Interviewer: The target is a cupin type-2 domain-containing protein from Clonostachys, possibly just one domain: MAAPVSVPDVIASITSHWSPHLVATTNDHDVKVVKIDGAFIWHAHQNTDELFYLISGKLTMEMEEGAALGGARAETRKILMKPGDMFNVPKGVRHRPVAEDAVIMVIEKEDTVNTGDQVDSERTRVDKDAR

The starting design is a 94-residue minibinder: SEELEKRYQEKIDLLAKRLKEDPEFFEKFIELFNRSPAELLDYLVENGKKYGIDFSDLDERQQDEWFMMLFNQWQAHLKKGGDDFKDFVDAYTQ

The predicted pose of the binder on its target:
């Protein structure tokens, strides 16, 4: 019998940035909590969306506009999120989160991996299970 | 591509070996990752040669792809019950 997961308790237990903690699964999706600071690297998930929910702190989602054009100066769209905002990054869109002491929830298909993603349920479950 | 992924893996293998051999580098790596993964990547690209890792054959997008391959392998180790990044490095070089 599974007990409810206290997201605040999971957040309190996190000691490292950029380390996703799995708090729930539902159907074929993972729900993860992550503490983040600074900038991640530019990346895209070719086959899966990534849904972000900002719990606390400040998050700017940087996304490439015109990436399909291949120009030397692809323009960056910056979306400032505030706590309580949700934002979906569509598959194939290069992006990076840039944070100031933020806590986010990420919802995505289970076993999402690397650039050009292929879903492999056994090889790609990569997150610390905080349940 | 398969050839490019092989080059990525070779650099990951070298990185894991150097992190195992050099505790100061390991601590720097973890510090930079925790502060900003983008900063860590910049550091590795700019300073990698002193650790035997040359990124001059990868453009910026390929460097990002390489880093994502590393990150995914690290996170997969955590799923298998690894306790921290040092355990990952030790297991990876076996």
């Amino acid at each position: 019998m599974a007990a409810p997961v206290s997201v605040p308790d999971v957040i309190a237990s996190i000691t490292s940035h950029w380390s996703p903690h799995l708090v729930a699964t539902t159907n074929d999706h993972d729900v993860k909590v992550v503490k983040i600071d600074g900038a991640f690297i530019w990346h895209a998930h070719q086959n899966t969306d990534e849904l972000f929910y900002l719990i606390s702190g400040k998050l700017t989602m940087e996304m490439e506009e015109g990436a399909a054009l291949g120009g030397a100066r692809a323009e960056t769209r910056k979306i400032l999120m505030k706590p309580g905002d949700m934002f979906n990054v569509p598959k194939g869109v290069r992006h990076r989160p840039v944070a100031e002491d933020a806590v986010i929830m990420v919802i995505e298909k289970e076993d999402t991996v690397n650039t050009g993603d292929q879903v492999d349920s056994e090889r790609t479950r990569v997150d610390k299970d905080a349940r | 591509s398969e050839e490019l992924e092989k080059r990525y893996q070779e650099k990951i293998d070298l990185l894991a070996k150097r992190l195992k051999e050099d505790p100061e580098f390991f601590e720097k790596f973890i510090e930079l990752f925790n502060r900003s993964p983008a900063e860590l990547l910049d550091y590795l690209v700019e300073n990698g040669k002193k650790y035997g890792i040359d990124f001059s054959d990868l453009d910026e997008r390929q460097q990002d792809e390489w880093f994502m391959m590393l990150f995914n392998q690290w996170q997969a180790h955590l799923k298998k019950g690894g306790d921290d990044f040092k355990d990952f490095v030790d297991a990876y070089t076996q």

How does it sit?

Designer: Binder F33, P37, L41, F67, M68 and F71, from helices 2 to 4, cover a hydrophobic patch formed by target W18, F40 and I41. Binder N34, S36 and A38 hydrogen-bond to the target's loops, while binder R61 and D64 form salt bridges with target E64 and R94, respectively. Every structure, gain, loss and neutral effect here is computed, not measured.

Interviewer: What does the first round, F71K/Q75Y, do?

Designer: In helix 4, F71 rests against target F40, and Q75 against target P20. Predicted binding is greatly reduced. No reliable placement emerges, plausibly because lysine brings a charge into the hydrophobic patch, though the tyrosine may contribute.

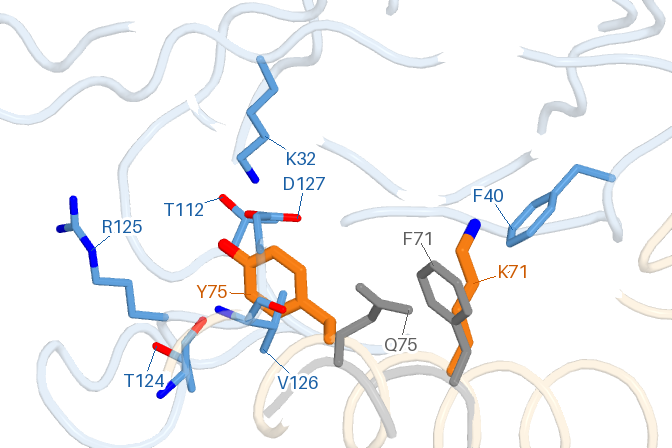
F71K/Q75Y is overlaid on the earlier pose near target K32, F40 and R125, with old side chains gray, new ones orange and target residues blue. Dashes in these pictures mark polar contacts in a single prediction; the text counts only contacts that most of the models share.

Interviewer: And N34Q/D64E?

Designer: N34, in helix 2, hydrogen-bonds to target H17; D64, in helix 4, meets target W42 and R94. The pair is predicted to strengthen binding and becomes the incumbent, the design that further mutations build on. Those contacts persist, and Q34 also reaches target S16. Longer side chains may fit more comfortably, but neither mutation can be credited alone.

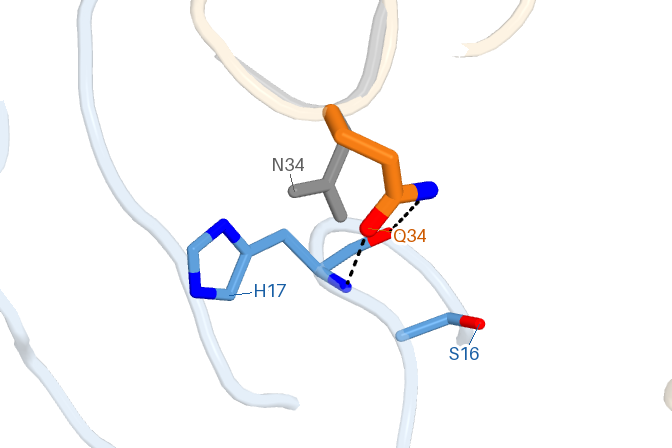
N34Q is shown beside target S16 and H17.

Interviewer: What about R35Y/L41E?

Designer: R35, in helix 2, grazes target D37 and G38, while L41, in helix 3, lies against target I41. This is expected to hurt badly. The binder finds no dependable position, perhaps because burying a carboxylate against isoleucine is costly.

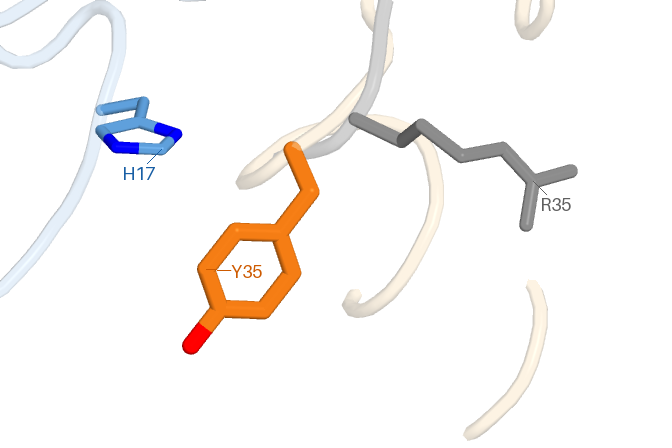
R35Y is overlaid on the earlier pose near target H17.

Interviewer: How does Q34Y/R35Q fare?

Designer: Q34 touches target S16 and hydrogen-bonds to target H17; R35 is peripheral. Predicted binding is reduced. The pose shifts, and Y34 keeps its own backbone's hydrogen bond but loses the one to target H17's backbone, which may explain the decline.

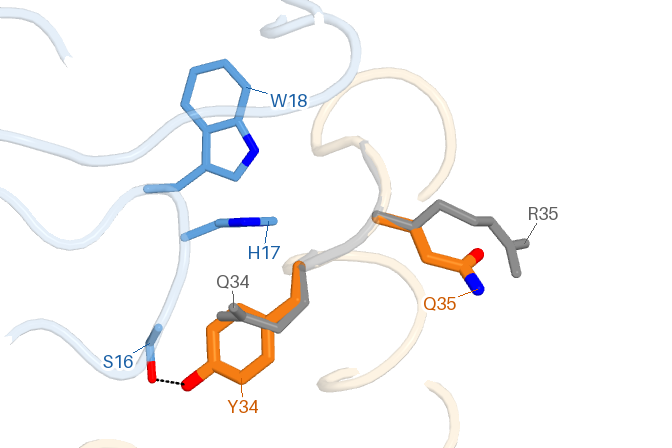
Q34Y/R35Q appears with target S16, H17 and W18.

Interviewer: And E64F/N72A, in helix 4?

Designer: Binder E64 touches target W42 and pairs with target R94; N72 has no stable contact in the incumbent. The mutations are predicted to destabilize the complex substantially. F64 meets target I41, W42 and R94, while A72 remains unengaged. Hydrophobic contact probably cannot replace the salt bridge.

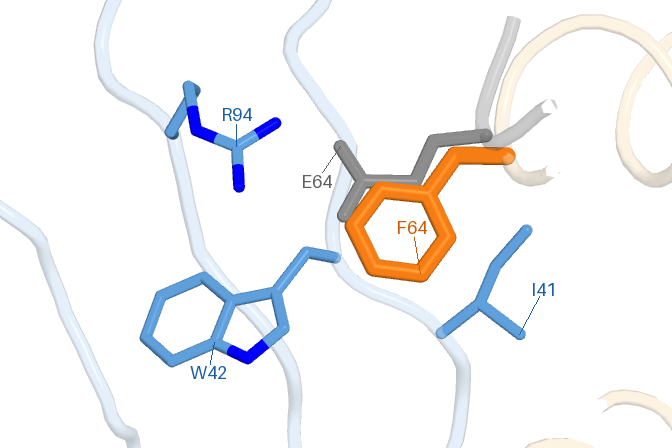
E64F is shown with target I41, W42 and R94.

Interviewer: What happens with Q34D/S36N?

Designer: Q34 engages target S16 and H17, while loop residue S36 touches target G38 and hydrogen-bonds to target A39's backbone. Predicted binding is essentially unchanged, so the incumbent stays. In a shifted pose, D34 adds a hydrogen bond to target H17, N36 loses the bond to target A39, and binder R61 loses its salt bridge. Gains and losses may cancel.

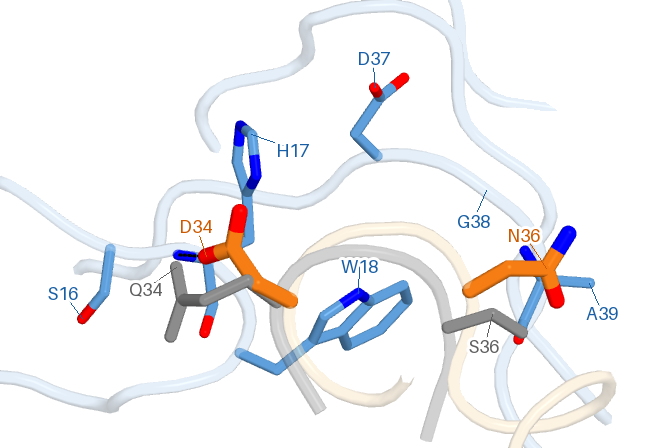
Q34D/S36N appears beside target S16, H17, G38 and A39.

Interviewer: And E5Y/L78F?

Designer: E5, in helix 1, has no lasting target contact, and L78, in helix 4, only brushes target S19. The pair is predicted to be neutral and is not kept. The binder shifts, F78 settles against target S19, and binder Q75 hydrogen-bonds to target W18's backbone, without evident benefit.

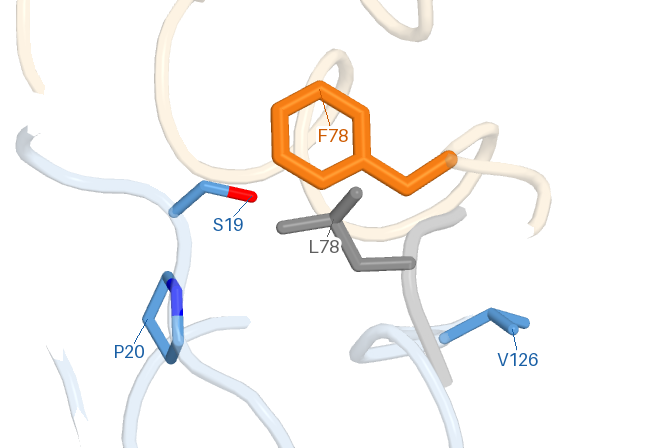
L78F is shown near target S19, P20 and V126.

Interviewer: What about L78F/D83S?

Designer: L78 again starts at the fringe of target S19, and loop residue D83 has no regular partner. Predicted binding is about unchanged, leaving the incumbent in place. F78 makes no lasting contact this time, S83 skims target S19, and binder W74 meets target W18 and S19. Extra bulk at 78 seems to offer little.

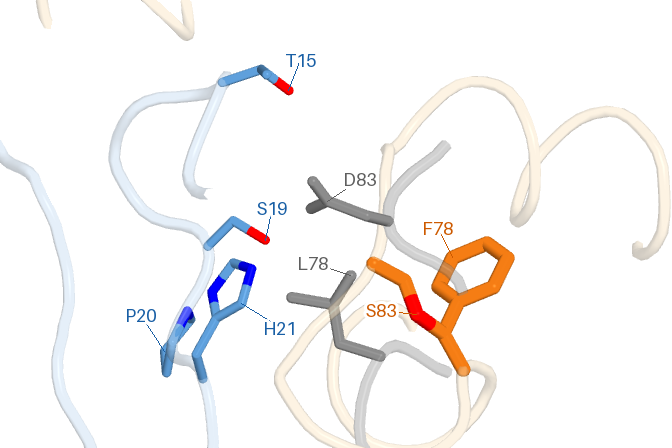
L78F/D83S appears with target T15, S19, P20 and H21.

Interviewer: How about K6P/A38R?

Designer: K6, in helix 1, is unengaged; A38, in helix 3, lies against target A39, their backbones hydrogen-bonded. This round is predicted to be strongly deleterious. The pose moves, R38 loses those contacts, and binder R61 loses its salt bridge. Arginine may be too large for so close an approach, and proline may disrupt helix 1.

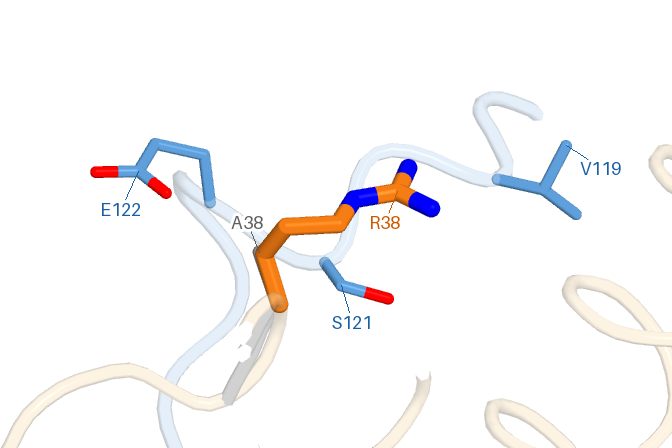
A38R is shown near target V119, S121 and E122, with the old binder overlaid on the new pose.

Interviewer: And Q34E/S36N?

Designer: Q34 holds target S16 and H17, and S36 holds target G38 and A39. The predicted effect is neutral, so neither mutation is adopted. E34 adds a hydrogen bond to target H17, and N36 preserves the one to target A39. Both sites appear to tolerate similar polar residues.

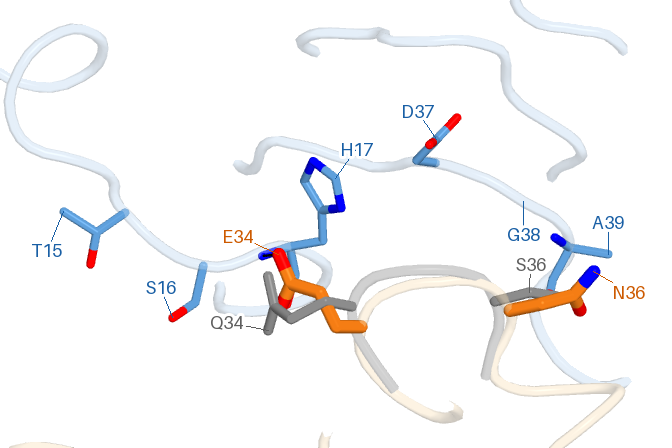
Q34E/S36N appears alongside target S16, H17, G38 and A39.

Interviewer: What does W74Y/K79R do?

Designer: Both are in helix 4, where W74 has no consistent contact and K79 just grazes target D111. Predicted binding is improved, making this the incumbent. Y74 hydrogen-bonds to target W18's backbone, while R79 lies against target L22 and forms salt bridges with target D30 and E110. As the pose shifts, binder Q75 gains a hydrogen bond to target K32, and binder R61 loses its bridge to target E64. The new hydroxyl and guanidinium probably anchor this polar edge, though their shares cannot be separated.

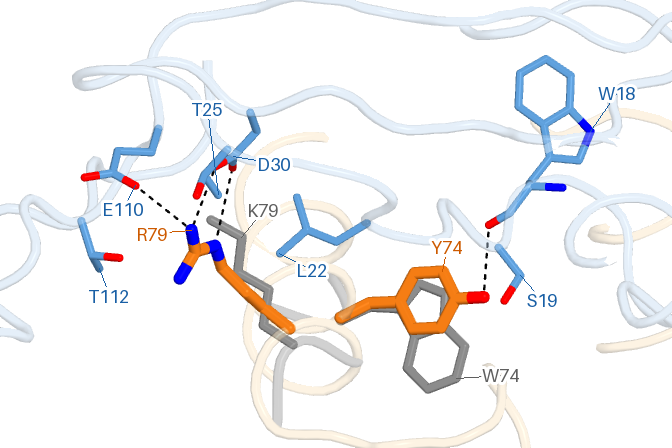
W74Y/K79R is shown with target W18, L22, D30 and E110.

Interviewer: And R35L/R61Q?

Designer: R35 skims target D37 and G38; R61, in helix 4, sits against target R94 despite their like charges. The pair is predicted to weaken binding sharply. No trustworthy pose results, and the old contacts do not explain why.

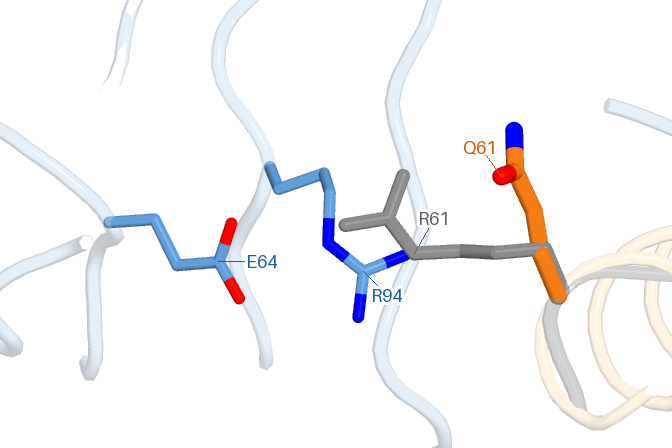
R61Q is overlaid on the earlier pose beside target E64 and R94.

Interviewer: What about E5K/P37F?

Designer: E5 lacks a target partner, whereas P37, in helix 3, nestles against target W18 and F40. Predicted binding is greatly reduced. The complex has no convincing arrangement, possibly because phenylalanine overfills the space that proline occupies.

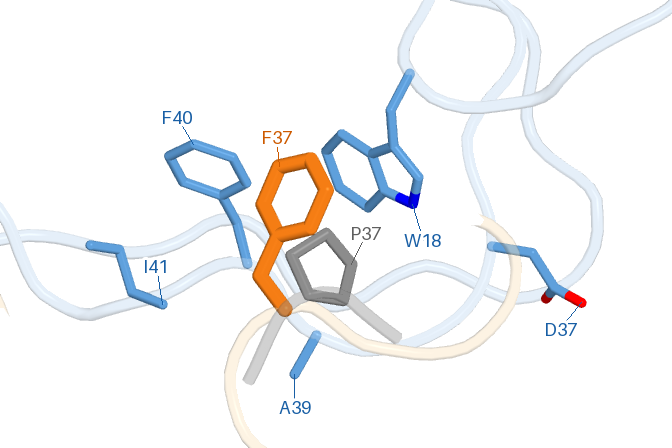
P37F is overlaid on the earlier pose among target W18, A39, F40 and I41.

Interviewer: How does A38V/E64K fare?

Designer: A38 pairs backbones with target A39, and binder E64 contacts target W42 and R94. These mutations are expected to hurt severely. With no reliable pose, the reasons are conjecture: branched valine may crowd the backbone pairing, and lysine may repel target R94.

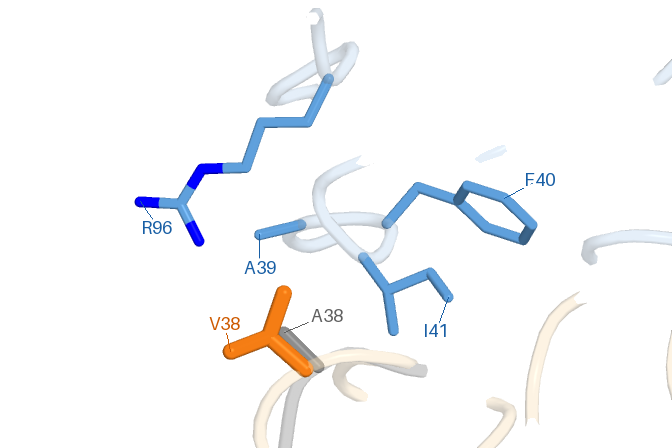
A38V is overlaid on the earlier pose near target A39, F40, I41 and R96.

Interviewer: And F71H/Y74M?

Designer: F71 rests against target F40, and Y74 hydrogen-bonds to target W18's backbone. The pair is predicted to destabilize the complex. H71 still touches target F40, but M74 is unengaged, and the shifted binder loses its Q75 bond and some F67 and L78 contact, although R61 regains its salt bridge. The missing hydroxyl and the more polar ring could both matter.

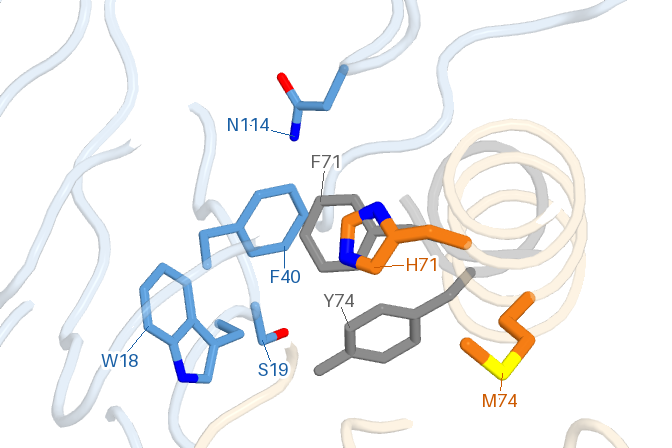
F71H/Y74M appears with target W18, S19 and F40.

Interviewer: What happens with F33T/P37A?

Designer: F33, in helix 2, leans on target W18, and P37 on target W18 and F40. Predicted binding is reduced by a large margin. In the shifted pose, T33 only brushes target H17 and W18, and binder Y74 loses its hydrogen bond. A37 touches target F40 and pairs backbones with target A39, which apparently cannot make up for uncovering the tryptophan.

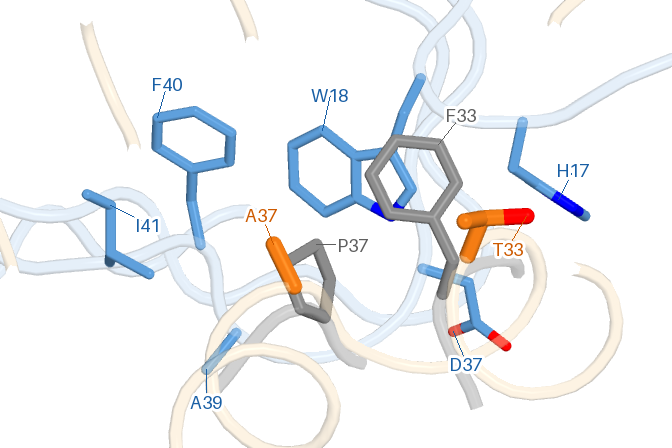
F33T/P37A is shown beside target H17, W18, A39 and F40.

Interviewer: Which design is best overall?

Designer: The one carrying N34Q/D64E/W74Y/K79R, with a confidently modelled interface and predicted binding much improved over the start: SEELEKRYQEKIDLLAKRLKEDPEFFEKFIELFQRSPAELLDYLVENGKKYGIDFSDLDERQQEEWFMMLFNQYQAHLRKGGDDFKDFVDAYTQ

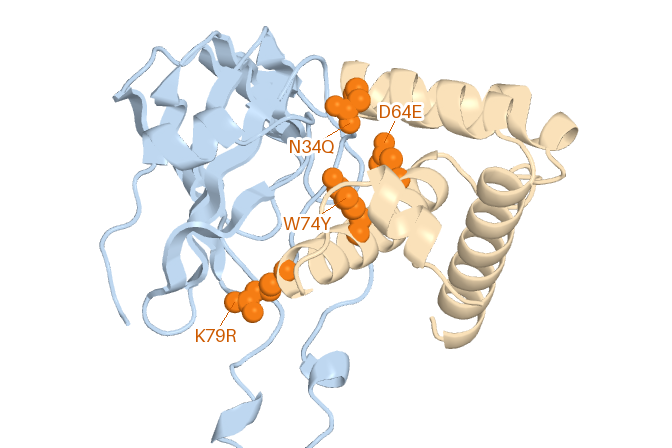
The whole final complex shows the target in pale blue and the binder in pale orange, with side chains that differ from the start as orange spheres.

Interviewer: What does this target want from a binder?

Designer: The predictions favor hydrophobic cover for target W18, F40 and I41, supplied by binder F33, P37, L41, F67, M68 and F71, with a small residue at 38 pairing backbones with target A39. Around that core, they favor polar residues at binder 34 and 36 for target H17 and A39, glutamate at 64 for target R94, tyrosine at 74 for target W18's backbone, and arginine at 79 for target D30 and E110.

Because the mutations come in pairs, individual lessons remain inferences. Still, the predictions argue against charges in the hydrophobic patch, bulk at binder 37 or 38, a small side chain at 33, and removing the acid at 64. Binder R35 also warrants caution: its contacts are faint, yet every pair replacing it is predicted to weaken binding.